# Antibody variants against a SleB domain cell wall hydrolase

The target is Cell wall hydrolase SleB domain-containing protein.

Target sequence: MKLAWILWLSQLLPQTAADSLCLSTTVYLEARDQTLRGQQAVAEVALRRLDSGLWGDSMCQVVTARKQFAPTLVKPGTELKNTDAWADAVKIAFAAERNWALPQGQRKEIVPGASHFAANAIASPSWRNAYQVATIGDHTFYRVQKLRRRNAS

Starting antibody Fv, with heavy (HC) and light (LC) chains each numbered sequentially: VH: QVQLVQSGAEVKKPGASVKVSCKGSGYDITDYKIHWVRQAPGQRLEWIGEILPYNGNTKYNQKFKGRVTLTVDISASTAYMELSSLRSEDTAVYYCARALTDFGRIRFDIWGQGTLVTVSS VL: DVVMTQSPLSLPVTPGEPASISCRSSQSLNYGNGNNLLNWYLQKPGQSPQLLIYGASIRASGVPDRFSGSGSGTDFTLKISRVEAEDVGVYYCMQSYQLPFTFGQGTKVEIK

Here is the predicted structure of the unmutated complex.
Amino acid sequence: MKLAWILWLSQLLPQTAADSLCLSTTVYLEARDQTLRGQQAVAEVALRRLDSGLWGDSMCQVVTARKQFAPTLVKPGTELKNTDAWADAVKIAFAAERNWALPQGQRKEIVPGASHFAANAIASPSWRNAYQVATIGDHTFYRVQKLRRRNAS
Amino acid sequence: QVQLVQSGAEVKKPGASVKVSCKGSGYDITDYKIHWVRQAPGQRLEWIGEILPYNGNTKYNQKFKGRVTLTVDISASTAYMELSSLRSEDTAVYYCARALTDFGRIRFDIWGQGTLVTVSS
Amino acid sequence: DVVMTQSPLSLPVTPGEPASISCRSSQSLNYGNGNNLLNWYLQKPGQSPQLLIYGASIRASGVPDRFSGSGSGTDFTLKISRVEAEDVGVYYCMQSYQLPFTFGQGTKVEIK
Repeated sequence: MKLAWILWLSQLLPQTAADSLCLSTTVYLEARDQTLRGQQAVAEVALRRLDSGLWGDSMCQVVTARKQFAPTLVKPGTELKNTDAWADAVKIAFAAERNWALPQGQRKEIVPGASHFAANAIASPSWRNAYQVATIGDHTFYRVQKLRRRNAS
Repeated sequence: QVQLVQSGAEVKKPGASVKVSCKGSGYDITDYKIHWVRQAPGQRLEWIGEILPYNGNTKYNQKFKGRVTLTVDISASTAYMELSSLRSEDTAVYYCARALTDFGRIRFDIWGQGTLVTVSS
Repeated sequence: DVVMTQSPLSLPVTPGEPASISCRSSQSLNYGNGNNLLNWYLQKPGQSPQLLIYGASIRASGVPDRFSGSGSGTDFTLKISRVEAEDVGVYYCMQSYQLPFTFGQGTKVEIK
């Protein structure tokens, strides 16, 4: 199954179904080789990104934002070959969505405030004002303070 | 304490423009969208538009046909709404509001005190 | 635009009695996963609106538990289990499902 077909299909679906499809794709591409908790944390970051509006107003916009995030969704010919990992990513995405549908004070947050993550092999992430929230599997999750625009006095 | 404080009441003639300010304090205004809503006397609330202060992105109610412009000055923690080509029907109280967004649930948790704009012929 | 219709438009109440306000949308507000994108606001006399309920049934922070919201799809209800004097004002439903966001006509709750 090719990424280009998934992205094409997402344009034909109601937004809620398209969002679920694009979240599943993100978990697969970013975290299919991680623990359950690591995959859940990646899904949580994507949902938090969507809530912020900084990466777009739909999950598909969030996960396809070019050069804005570490996701590898820019190559439309990429094949999602591991069907077991895809099925797991779909299950994690649906569970993350059910958890996120809870009122904010009632949801379980694995990486509170985290909007970014990087592979542990990267010694220094390039984001300014990054604060480590947790290390889970091969990823470290960060809360990143937004850059303020320069004052024009 | 989180609050939004708006500029004072204005009286305008038809055809003029008005610019209403909305200053946020007690929080970082770049973290949340600011929406604008108006209420003509005795009428229901009417949504005008939204702005994301971080990047200046806007969306507008098409009923205003390009007469409204939303801007932000991040350094002043202030959002602005400018409404041009004023008509008597634009007489209303104009509110700014901070929006929380949570899994598609958009709601206005903090409102400015309102700014009365009177358009008199 | 999504049309929001409230009933009743005027609701005189006696303190301590329950009150119920209906809101109907011209299309479904169901976003999925039981998430219905409807808000309730109260505008007390001379004040700005204040958020009571969002997501059809979720109480905003600091809102007393005598306020409850229910409904799904196109039909929604706000209930006040025991009306207090400070509950007077105009209640508005609002859909946040699609732009432009639209409000109901308002329900004026007043002490009789």

All structures and substitution effects here are inferred from computer predictions, not measured.

## Trial 1

Q: HC Arg105, in CDR-H3, hydrogen-bonds to the backbone of target Trp100, Ala101 and Leu102. What is the verdict on HC R105G?

A: Strongly detrimental in the prediction, so the starting design stays. The variant cannot be placed reliably on the target, probably because glycine has no side chain to donate those bonds.

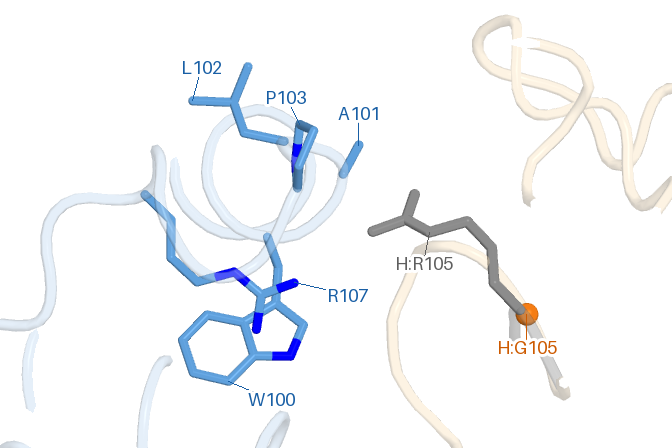
HC R105G laid onto the earlier design's pose, with the old side chain gray, the new residue orange and target Trp100, Ala101 and Leu102 blue. Dashes in these pictures mark polar contacts in a single prediction; the text follows the consensus of the predictions, so the two can differ.

## Trial 2

Q: Is there any binding penalty from HC R105M, which replaces the same backbone-bonding arginine with methionine?

A: Yes, a large predicted penalty, and it is dropped. Again no dependable pose emerges, suggesting that length cannot replace hydrogen-bond donors.

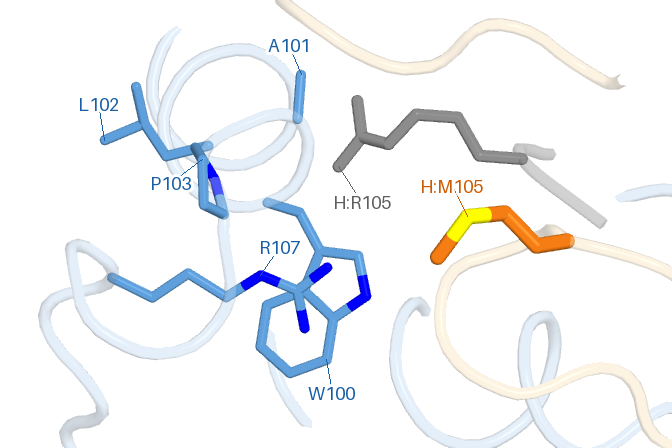
HC R105M beside target Trp100, Ala101 and Leu102.

## Trial 3

Q: HC Arg107, also in CDR-H3, makes no consistent target contact. What does HC R107A do to the interaction?

A: It greatly loosens the modelled interaction and is not kept. The pose becomes uncertain. Contacts do not explain this, though the arginine may support the loop's shape.

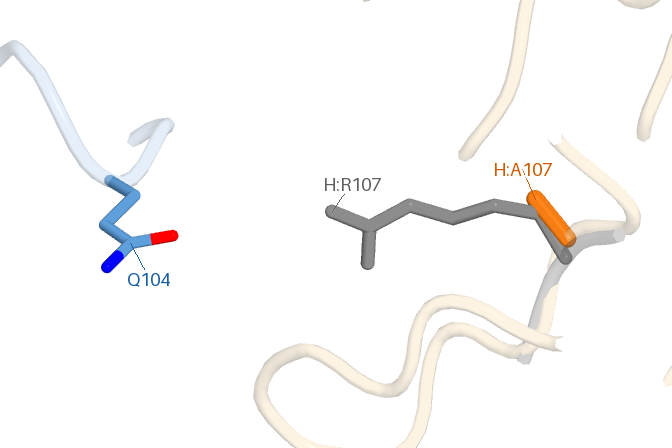
HC R107A with target Gln104.

## Trial 4

Q: LC Gly32, in CDR-L1, only grazes target Thr16. What is the verdict on LC G32K?

A: Highly beneficial by prediction, making this the best design so far. The lysine lies against target Thr16, hydrogen-bonds to its backbone and to Ser20, and forms a salt bridge with Glu97. Its long, positive side chain likely helps by reaching two target helices at once.

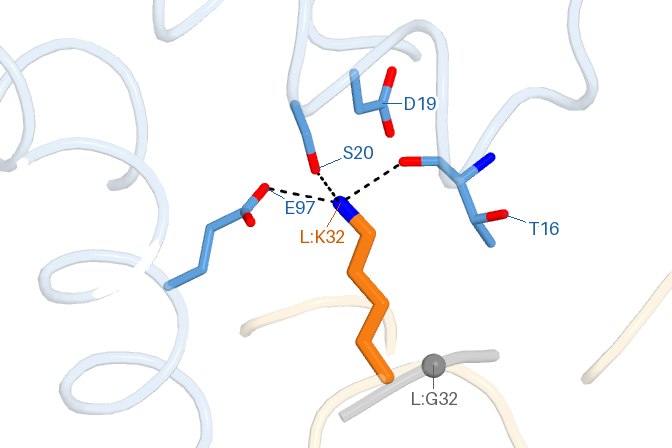
LC G32K among target Thr16, Asp19, Ser20 and Glu97.

## Trial 5

Q: Neighboring LC Asn33 now rests against target Arg98 and Ala101. Any binding penalty from LC N33H?

A: None; it is a predicted bonus and is carried forward. Histidine keeps both contacts and adds target Phe94 and Glu97, so the gain plausibly comes from its ring covering more of the helix.

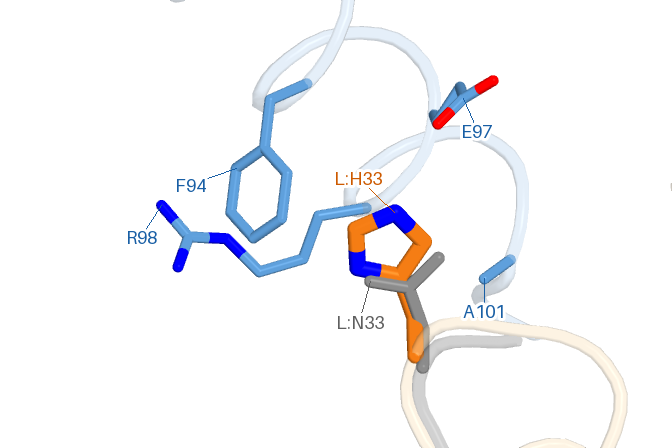
LC N33H with target Phe94, Glu97, Arg98 and Ala101.

## Trial 6

Q: LC Lys32 bonds to target Thr16, Ser20 and Glu97, while LC His33 touches target Phe94, Glu97, Arg98 and Ala101. What do LC K32L and LC H33K together do to the interaction?

A: They sharply loosen the computed interaction, and neither is kept. No reliable pose results. Leucine cannot make lysine's polar bonds, and the new lysine may repel target Arg98, but the effects cannot be separated.

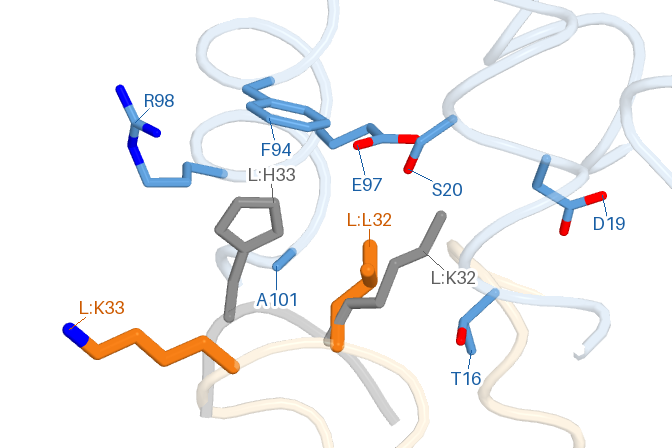
LC K32L and LC H33K near target Thr16, Ser20, Glu97 and Arg98.

## Trial 7

Q: HC Asn55, in CDR-H2, has no lasting target contact. HC Phe103, in CDR-H3, nestles among target Leu47, Glu97, Trp100 and Ala101, its backbone bonding to Asp51. What is the verdict on HC N55V with HC F103Y?

A: Detrimental in the prediction, so both are dropped. Tyrosine keeps the same partners and valine finds none, leaving no clear explanation. The added hydroxyl may suit this largely nonpolar patch poorly, or valine may disturb its loop.

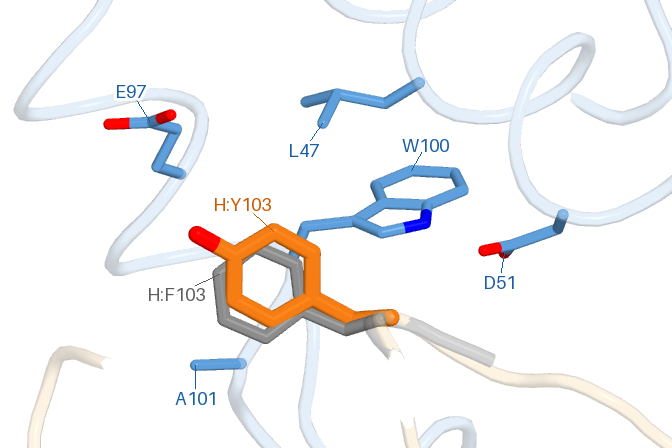
HC F103Y among target Leu47, Asp51, Glu97, Trp100 and Ala101.

## Trial 8

Q: LC His33 lies along the target helix bearing Glu97, and LC Asn35, also in CDR-L1, hydrogen-bonds to the backbone of target Ala101. Any binding penalty from LC H33Y with LC N35V?

A: None; the pair is a predicted bonus and joins the best design so far. Tyrosine loses target Phe94, still touches Glu97, Arg98 and Ala101, and adds a hydrogen bond to Glu97. Valine trades asparagine's bond for nonpolar contact with target Ala101. Either or both could supply the gain.

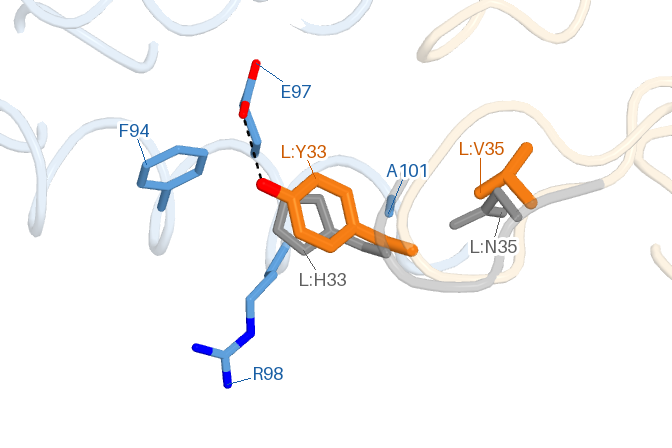
LC H33Y and LC N35V with target Phe94, Glu97, Arg98 and Ala101.

## Trial 9

Q: HC Tyr27, in CDR-H1, has no regular target partner, and LC Val35 touches target Ala101. What do HC Y27E and LC V35F do to the interaction?

A: They are predicted to loosen it greatly and are discarded. Phenylalanine still meets target Ala101 and glutamate gains no partner, so contacts do not explain the loss. Crowding by the ring or an unsettled CDR-H1 is possible.

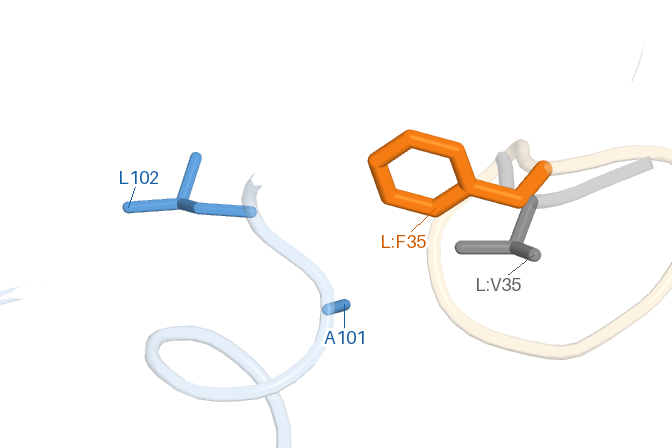
LC V35F beside target Ala101 and Leu102.

## Trial 10

Q: HC Lys59, in CDR-H2, forms a salt bridge with target Asp57, and HC Phe103 occupies the patch around target Leu47 and Trp100. What is the verdict on HC K59H with HC F103L?

A: Strongly detrimental as modelled, and neither is kept. Histidine only brushes target Asp57, while leucine retains Asp51, Trp100 and Ala101 but loses Leu47 and Glu97. The missing salt bridge and reduced packing may both contribute.

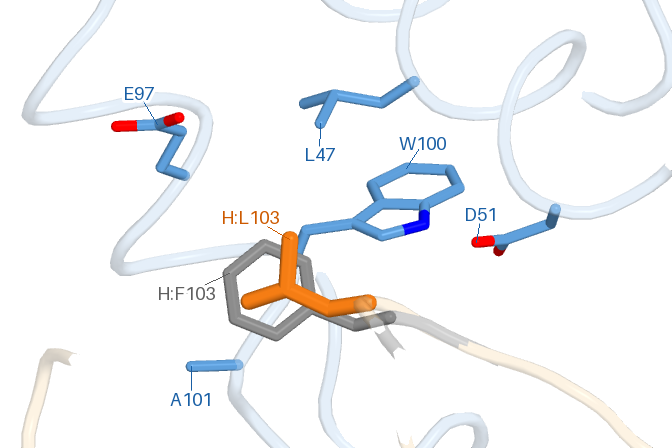
HC F103L with target Leu47, Asp51, Glu97, Trp100 and Ala101.

## Trial 11

Q: HC Thr30, in CDR-H1, hydrogen-bonds to target Lys146 through its backbone and side chain. Any binding penalty from HC T30V?

A: None is predicted, and no bonus either, so threonine stays. Valine loses those bonds and just skims target Leu54, suggesting that they contribute little.

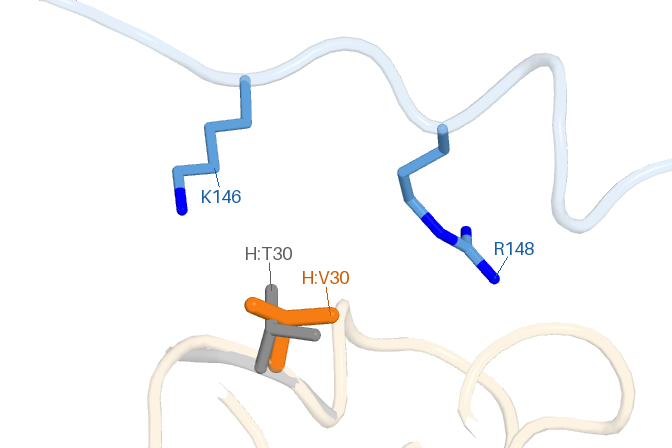
HC T30V with target Lys146 and Arg148.

## Trial 12

Q: What does HC T30E, replacing that same partner of target Lys146, do to the interaction?

A: Nothing notable; the predicted interaction holds, and the best design so far is unchanged. Glutamate only grazes target Leu54. HC Asp28 picks up a salt bridge to target Lys146, which may offset any small loss.

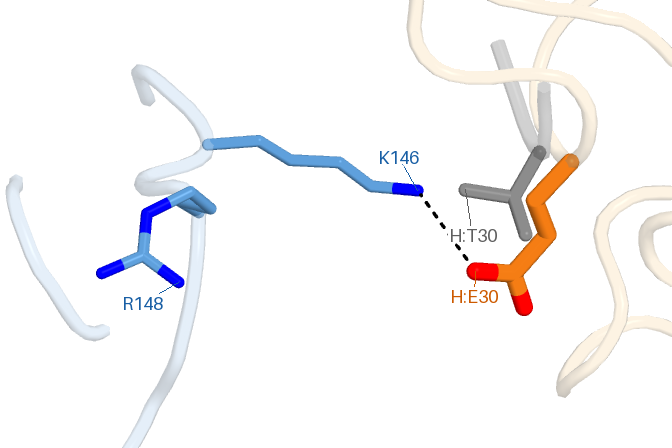
HC T30E with target Lys146 and Arg148.

## Trial 13

Q: HC Asp28, in CDR-H1, rests against target Arg148, and HC Arg105 now bonds to the backbone of target Ala101 and Leu102. What is the verdict on HC D28M with HC R105K?

A: Detrimental by prediction, so both are left behind. Methionine maintains contact with target Arg148. Lysine loses the backbone bonds yet remains near positively charged target Arg107. This fits a need for arginine's hydrogen bonds, although methionine may share the blame.

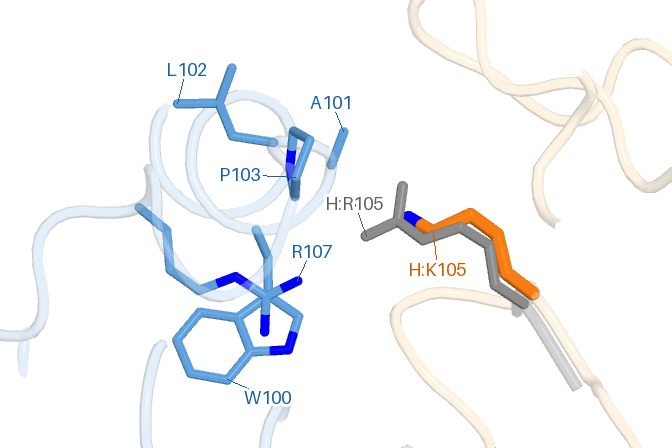
HC R105K near target Ala101, Leu102 and Arg107.

## Trial 14

Q: HC Tyr27 lacks a consistent target contact, and HC Thr101, in CDR-H3, scarcely reaches target Asp51. Any binding penalty from HC Y27F with HC T101L?

A: No computed penalty and no bonus, so neither is adopted. Phenylalanine gains no partner. Leucine lies against target Asp51, but a nonpolar group probably earns little beside a charged one.

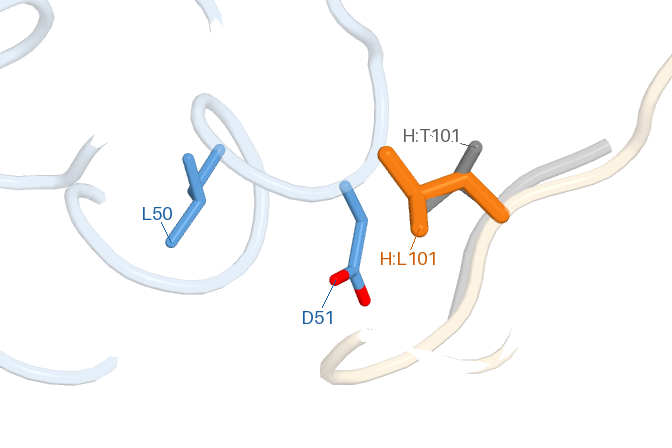
HC T101L beside target Leu50 and Asp51.

## The final design and what the target wants

The best design overall carries LC G32K, N33Y and N35V, and is predicted to bind far better than the start.

Final sequence: VH: QVQLVQSGAEVKKPGASVKVSCKGSGYDITDYKIHWVRQAPGQRLEWIGEILPYNGNTKYNQKFKGRVTLTVDISASTAYMELSSLRSEDTAVYYCARALTDFGRIRFDIWGQGTLVTVSS VL: DVVMTQSPLSLPVTPGEPASISCRSSQSLNYKYGVNLLNWYLQKPGQSPQLLIYGASIRASGVPDRFSGSGSGTDFTLKISRVEAEDVGVYYCMQSYQLPFTFGQGTKVEIK

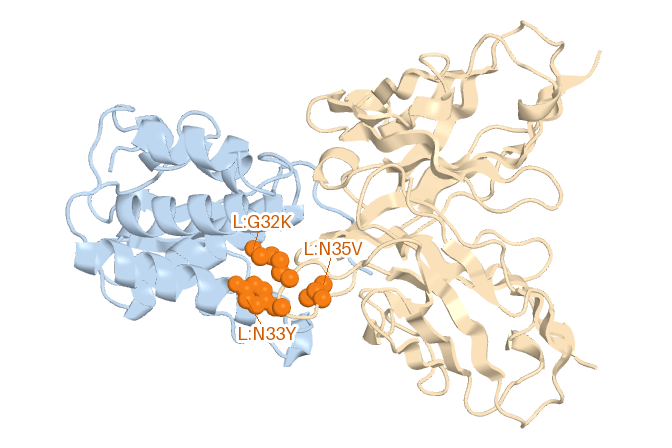
The final complex, with the target pale blue, the binder pale orange and the side chains from LC G32K, N33Y and N35V as orange spheres.

On the light chain, the predictions favor a long, positive side chain at position 32, reaching target Thr16, Ser20 and Glu97. They also favor a ring at LC 33, with tyrosine doing best when paired with a compact valine at LC 35.

On the heavy chain, they favor Arg105 donating hydrogen bonds to the target backbone, and Arg107 despite its lack of steady contact. Paired substitutions suggest, less firmly, keeping HC Phe103 against target Leu47 and Trp100, and HC Lys59 opposite target Asp57. HC 30 tolerates both valine and glutamate.

The predictions argue against removing either CDR-H3 arginine, combining leucine at LC 32 with lysine at LC 33, or combining phenylalanine at LC 35 with glutamate at HC 27.